# Fitting a minibinder to a Mediator subunit

How can a small protein cover a stretch of oily helix while accommodating the charged side chains and backbone polar groups around it? That is the problem posed by this site on the mediator of RNA polymerase II transcription subunit 11-like protein from Pteriomorphia.

The target sequence, possibly a single domain: MAEGPVARLQQLENIEKDIATAIQSAGQALQELAKDKPVLKQVETHTTNFMKILMEVEKKLTQQINYLTQVSTGKFSRPMIQALQ

The starting 93-residue minibinder: DARSVSRLLRELISSDDDDDDSARRAARALMNGVDVGSPDADSIMEALDELIAAIDILKGRYSDDEEVRRILGVMRAAASSLLDSLRRRIRSL

A model of the two together, with the target as the first chain:
Amino acid sequence: MAEGPVARLQQLENIEKDIATAIQSAGQALQELAKDKPVLKQVETHTTNFMKILMEVEKKLTQQINYLTQVSTGKFSRPMIQALQ
Amino acid sequence: DARSVSRLLRELISSDDDDDDSARRAARALMNGVDVGSPDADSIMEALDELIAAIDILKGRYSDDEEVRRILGVMRAAASSLLDSLRRRIRSL
Repeated sequence: MAEGPVARLQQLENIEKDIATAIQSAGQALQELAKDKPVLKQVETHTTNFMKILMEVEKKLTQQINYLTQVSTGKFSRPMIQALQ
Repeated sequence: DARSVSRLLRELISSDDDDDDSARRAARALMNGVDVGSPDADSIMEALDELIAAIDILKGRYSDDEEVRRILGVMRAAASSLLDSLRRRIRSL
């Protein structure tokens, strides 16, 4: 009851906006790779930004579903850790 | 908004998956469509699904480039993991 429906909706909206921004960064990386002469440094920059934003999103999602996944703490983190390595 | 990105990605990817132009249009549509607004969960999940499809097309294009394939693999794994997380959240409701 500490967080009301309006506060939860605001947090979810912020997470959705972050995900959209991350998808935009991924699109920039793919757009570069679609060029005839891609610059790999730019691909890496956009990919790094994509990954950074997604790491923040995963952290925020974990906070949001903490109540639902408390028994299975850490499950979301493991796939993200593997993806980063 | 994410709904607009999802629709554009679907149209571009499903039209021609072996064409370099198809991959370029998908990437450009992502850039142009995601910039805006008020995304919702359904539109975001659809955009992630299309992003994964676009990554798979580009993996074929760069099959000989180890570094690019690794980058695409990392992006795909992250997108897939997030999509799974979002789908699980909806099922929990």

All structures and outcomes here are computed rather than measured, with each mutant's effect inferred from how a predictive model rates its interface. Each mutant is made from, and compared with, the incumbent: the best design so far. Residues belong to the binder unless marked as the target's.

## Y to D at position 62

What happens when a loop's aromatic ring becomes a short acid? Predicted binding weakens sharply. Y62 rests against target L33 and hydrogen-bonds to its backbone, and D probably lacks the reach and surface to do both. The mutant cannot be placed reliably, so its contacts are unknown.

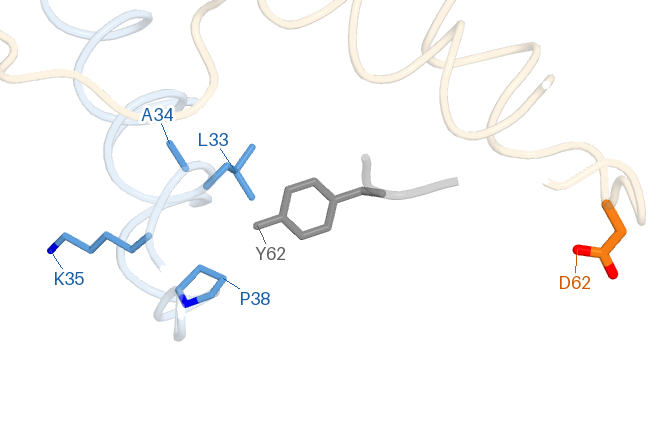
Y to D at position 62, overlaid on the earlier pose, with the old side chain gray, the new orange, and target L33, A34, K35 and P38 blue. The close-ups each come from a single predicted structure, whose polar contacts are dashed; some don't hold up in repeat predictions, and the text doesn't count them.

## R to Q at position 24, S to N at position 81

How do two new amides, in helices 2 and 4, fare? The modelled interface improves, and both carry forward. Q24 stays against target A34, though it gives up R24's hydrogen bond to that backbone and its salt bridge to target D36. Position 81 loses a faint contact with target M80. These losses do not explain the gain.

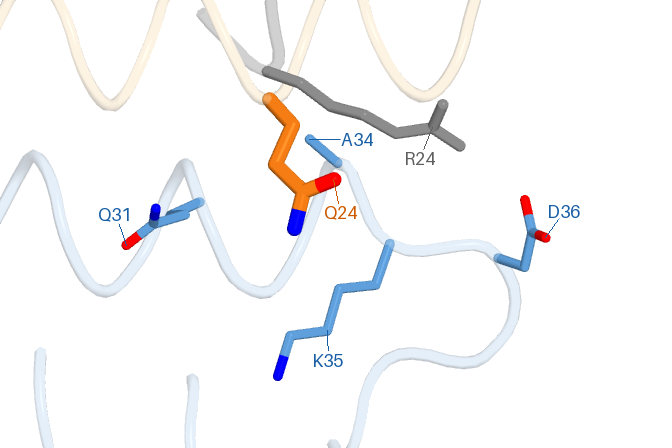
R to Q at position 24, near target Q31, A34, K35 and D36.

## Q to M at position 24, M to V at 75, R to T at 88

What follows from these substitutions in helices 2 and 4? The mutant is a poorer predicted binder. M75 reaches target A26, A29, L30, T47 and F50, whereas the shorter V keeps only target T47 and F50. L51 also loses target F50. Reduced packing is a plausible cause, although M24 simultaneously adds target K35 and position 88 stops grazing target S72.

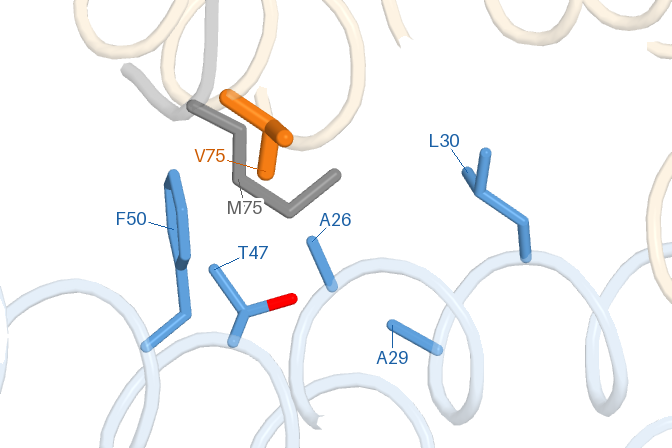
M to V at position 75, with target A26, A29, L30, T47 and F50.

## V to F at position 36

Does a bulkier loop residue matter? Predicted binding is essentially unchanged, and the incumbent stays. F36 meets target A20 where V36 meets target Q24, and M31 picks up target Q31, suggesting an even trade.

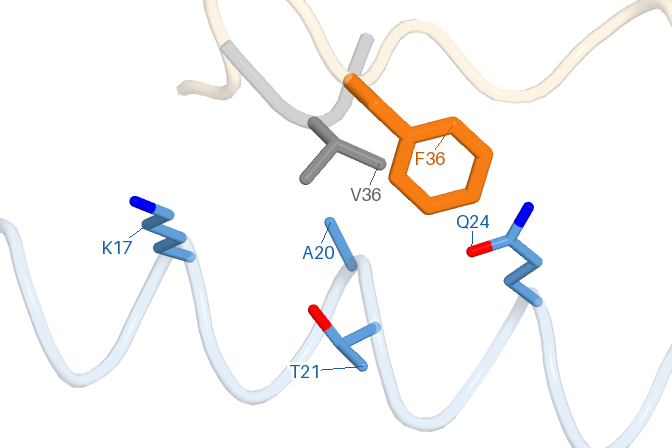
V to F at position 36, near target A20 and Q24.

## Q to Y at position 24, I to K at 44

What about a ring in helix 2 and a positive charge in helix 3? The predicted effect is strongly negative, and the bound arrangement is uncertain. I44 lies against target E16 and I19. K could in principle pair with the acid, but a charge beside target I19 may be costly. Y24 could also be responsible.

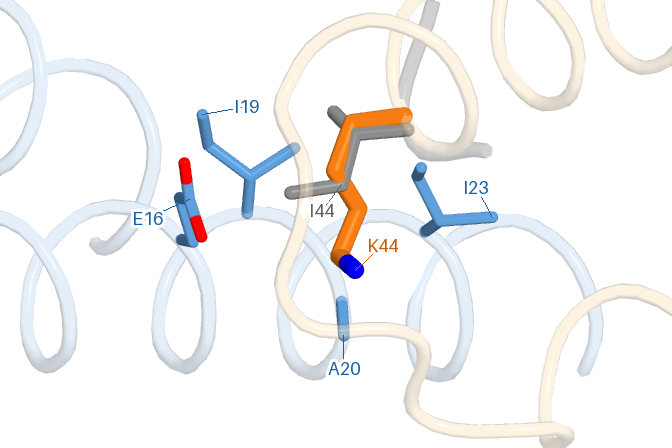
I to K at position 44, near target E16 and I19.

## A to G at position 41, I to L at 55

How does helix 3 take two modest substitutions? The modelled interface deteriorates. I55 sits against target L30, which L55 only grazes, so branching may matter. G41 keeps a marginal contact with target E16, but G tends to loosen helices. A new contact between L82 and target L54 apparently does not compensate.

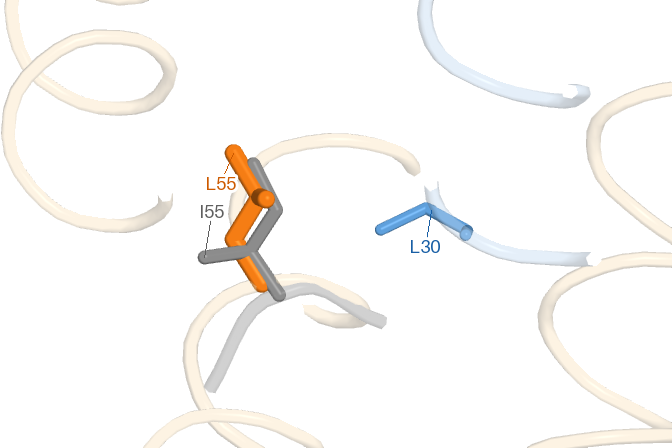
I to L at position 55, beside target L30.

## V to P at position 36, L to F at 51

What comes of stiffening the loop and enlarging a helix 3 residue? The pair is predicted to weaken binding greatly, with no dependable model of the complex. In the incumbent, V36 touches target Q24, and L51 fits among target A26, L30 and F50. F may overfill that space, or P may distort the loop.

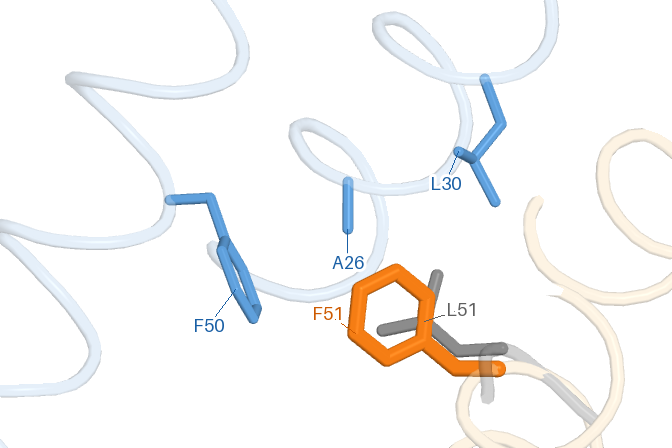
L to F at position 51, with target A26, L30 and F50.

## Q to N at position 24, D to E at 40, L to I at 58

Are close chemical relatives interchangeable in helix 2, the loop and helix 3? Together, their predicted effect is negative. The shorter N24 loses target A34, and E40 loses a slight touch on target E16. I58 keeps target L30 and adds target L33, but the binder shifts and I71 leaves target V43. No single cause is isolated.

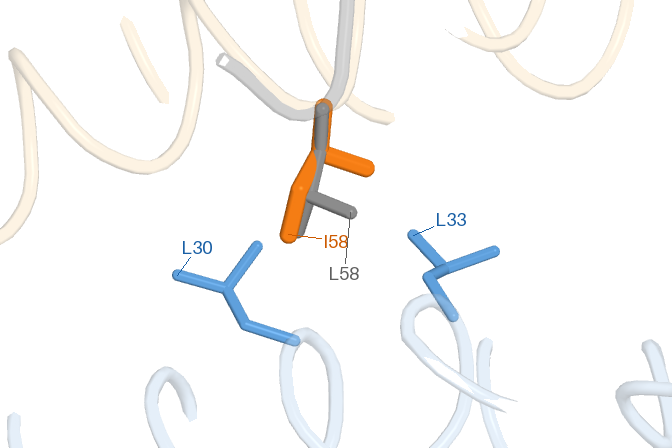
L to I at position 58, beside target L30 and L33.

## L to T at position 86

What does a smaller, polar residue do late in helix 4? It is predicted to weaken binding. L86 only brushes target L61, and T86 has no lasting contact. So small a loss explains little; the lower helix propensity of T may contribute.

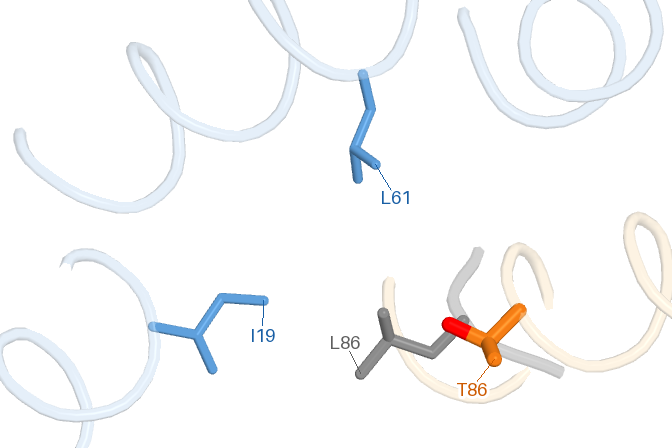
L to T at position 86, near target I19 and L61.

## R to Q at position 61, M to F at 75

What if helix 3 loses a charge while helix 4 gains a ring? The modelled interface deteriorates severely, leaving no trustworthy placement. R61 hydrogen-bonds to the backbone of target A34 and K35, which Q may not reach. Flexible M75 fits between target helices, against target L30 and F50 among others, where a rigid ring may clash.

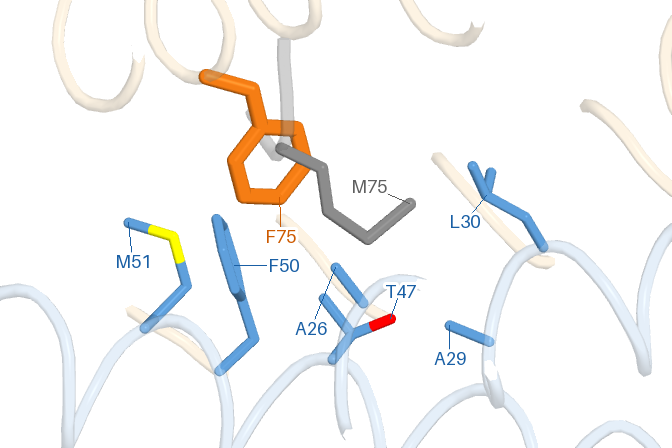
M to F at position 75, with target A26, L30, T47 and F50.

## A to L at position 41

Does a larger aliphatic residue in helix 3 change anything? This mutant is a better predicted binder and becomes the incumbent. Both A and L merely skim target E16, so the contacts offer no explanation. L might steady the binder's own structure, which would also fit the earlier result with G here.

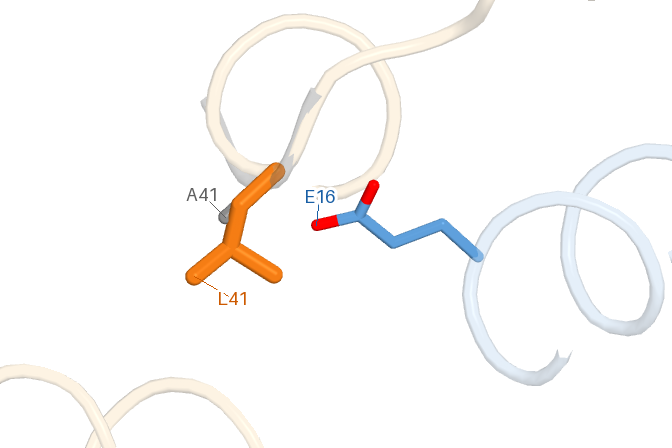
A to L at position 41, near target E16.

## R to L at position 28, L to Y at 72

How does the design respond to an uncharged residue in helix 2 and a phenol in helix 4? Predicted binding falls steeply, and the mutant's position on the target is unresolved. L72 presses against target L33, while R28 scarcely meets target Q31. Crowding by Y72 is plausible, but the two effects are not separated.

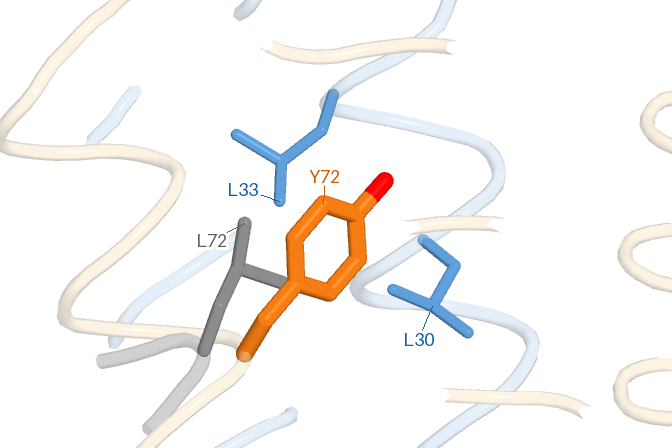
L to Y at position 72, beside target L30 and L33.

## R to M at position 25, I to N at 44

What results when helix 2 becomes less polar and helix 3 more so? The predicted effect is positive, and both substitutions are kept. Like I44, N44 touches target I19, but it also hydrogen-bonds to the backbone of target E16. A compact, neutral amide may suit this spot in a way the earlier K does not. Position 25 makes no persistent contact either way, while M31 loses target Q28 and V34 loses target A20.

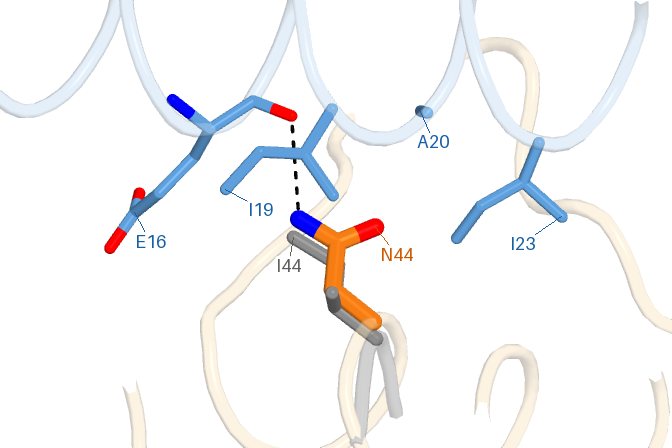
I to N at position 44, with target E16, I19, A20 and I23.

## L to V at position 72, L to G at 86, R to N at 89

What does shortening three helix 4 side chains do? It yields a much poorer predicted binder. V72 hardly reaches target L33, and G86 loses the contact L86 now makes with target I19. N89 meets target I65, and L30, M31 and V34 gain contacts, but lost hydrophobic bulk and a more flexible helix probably outweigh them.

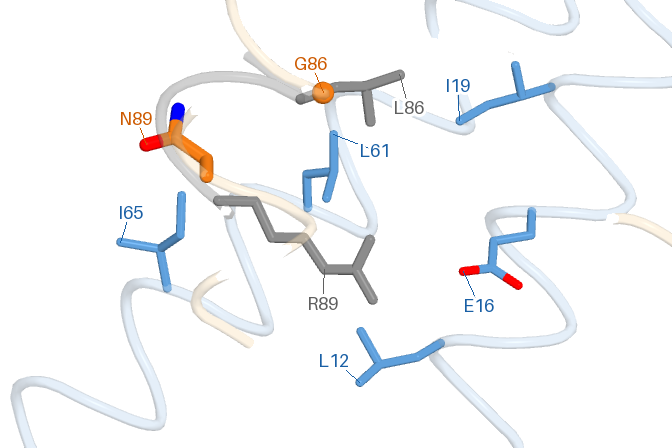
R to N at position 89 and L to G at 86, near target I19, L61 and I65.

## Q to L at position 24, A to L at 27, A to V at 78

How does extra hydrophobic bulk in helices 2 and 4 play out? The modelled interface deteriorates markedly. L27 adds target L30 and V78 adds target L54, yet L24 loses both the packing and the backbone hydrogen bond that Q24 now has with target A34. That loss, or crowding by the larger residues, may be responsible.

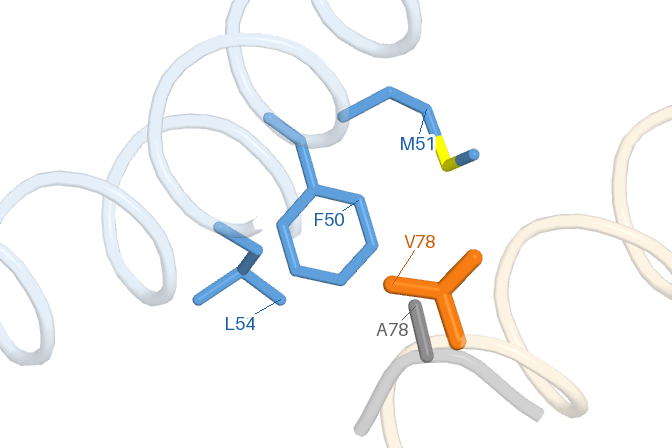
A to V at position 78, with target F50, M51 and L54.

## I to L at position 13, A to F at 23

What about an isomer in helix 1 and a ring in helix 2? They are predicted to weaken binding substantially. Position 13 has no regular target partner in either form. F23 loses A23's light touch on target A34, and R61 stops packing there too, suggesting that the ring disturbs this end of the interface.

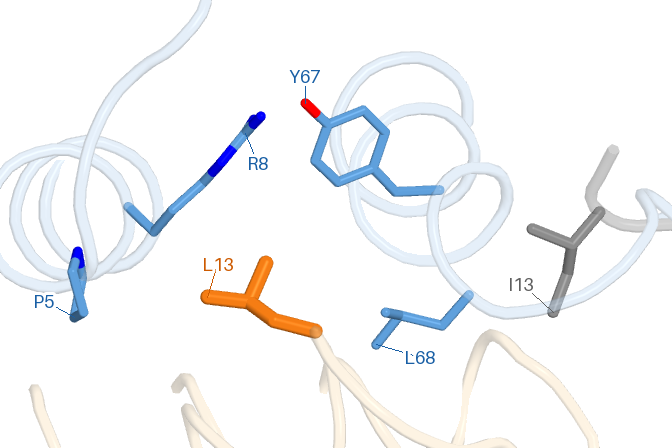
I to L at position 13, with the old binder overlaid on the new pose, near target P5, R8, Y67 and L68.

## L to I at position 58, A to K at 78, S to R at 85

What do two positive charges in helix 4 do alongside a helix 3 isomer? The combination is predicted to strengthen binding, and all three join the incumbent. K78 retains target F50 and M51, adds target L54 and forms a salt bridge with target E58. Its chemistry seems apt: a hydrocarbon stem crosses the oily patch and delivers a charge to the acid beyond.

R85 hydrogen-bonds to target T62, whereas S85 only brushes target E58. I58 keeps target L30 and L33. Elsewhere, V34 regains target A20, while L51 loses target F50 and M75 loses target A29. The credit belongs to the set.

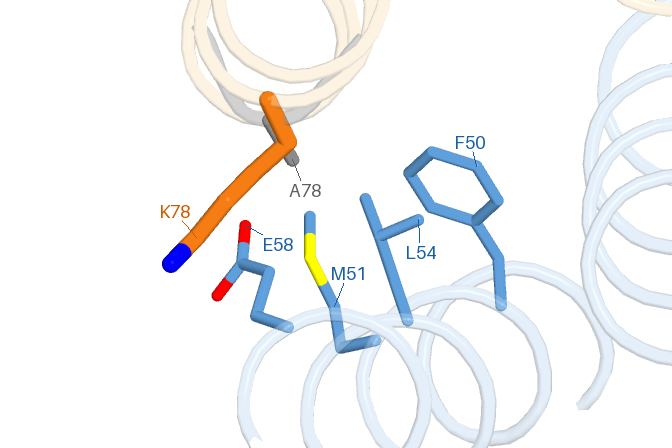
A to K at position 78, with target F50, M51, L54 and E58.

## M to Q at position 31, M to L at 75

Can similarly sized residues stand in for M in helices 2 and 4? The predicted effect is heavily negative. Q31 loses target G27 and only skims target Q31. L75 keeps target T47 and F50 but loses target L30 and M51. Binder L30 and V36 also shed contacts, although Q24 regains its hydrogen bond to target A34. Thinner packing is the likely cause.

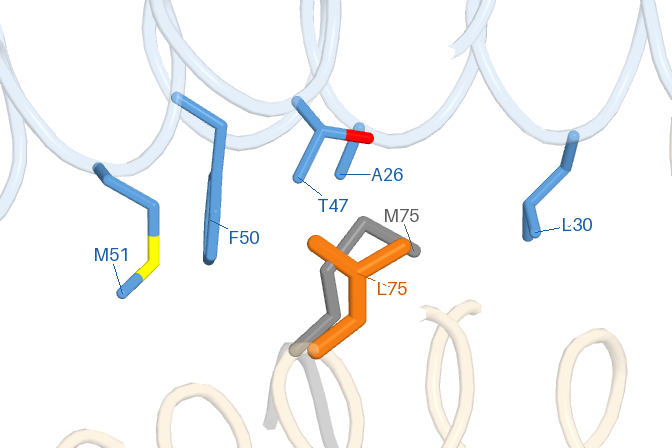
M to L at position 75, with target L30, T47, F50 and M51.

## R to E at position 61, K to E at 78

What happens when charges reverse in helices 3 and 4? Predicted binding weakens. E61 cannot donate the hydrogen bonds that R61 makes to the backbone of target L33, A34 and K35, and it loses contact. E78 still touches target F50 and M51, but loses target L54 and replaces the salt bridge with a like charge near target E58. Both may contribute.

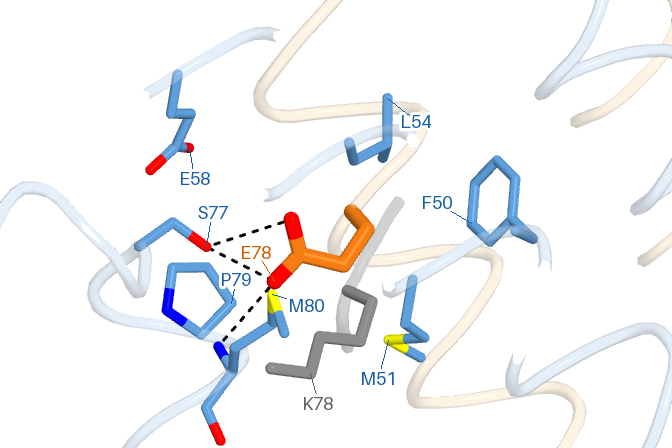
K to E at position 78, near target F50, M51, L54 and E58.

## What the target asks of a binder

The best design overall: DARSVSRLLRELISSDDDDDDSAQMAARALMNGVDVGSPDLDSNMEALDELIAAIDIIKGRYSDDEEVRRILGVMRAKASNLLDRLRRRIRSL

It carries Q24, M25, L41, N44, I58, K78, N81 and R85. It is a far better predicted binder than the start, with a confidently modelled interface.

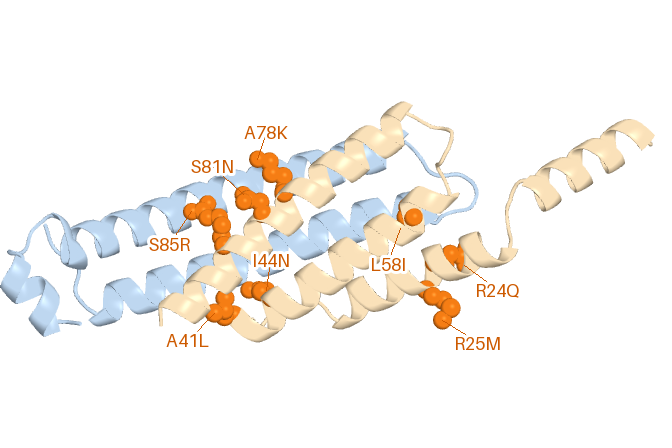
The final complex, with the target pale blue, the binder pale orange and side chains that differ from the start as orange spheres.

The predictions favor a closely fitted hydrophobic center: M31, L51, I55, I58, L72 and M75 covering the region of target A26, G27, L30, L33 and F50. Long, flexible M appears suited to position 75, since mutants carrying V, F or L there all fare worse, though each has other substitutions too.

Around that center, they favor hydrogen bonds to the target backbone: R61 and Y62 near target L33 to K35, and N44 at target E16. They also favor Q24 beside target A34, and L at positions 41 and 86. Along helix 4, the preferred combination has long, positive side chains at 78 and 85, reaching target E58 and T62.

They discourage acids at 61, 62 and 78, rings at 23, 51, 72 and 75, and smaller residues at 72 and 86. Of these warnings, only those for 62 and 86 rest on single substitutions; the others are inferred from combinations.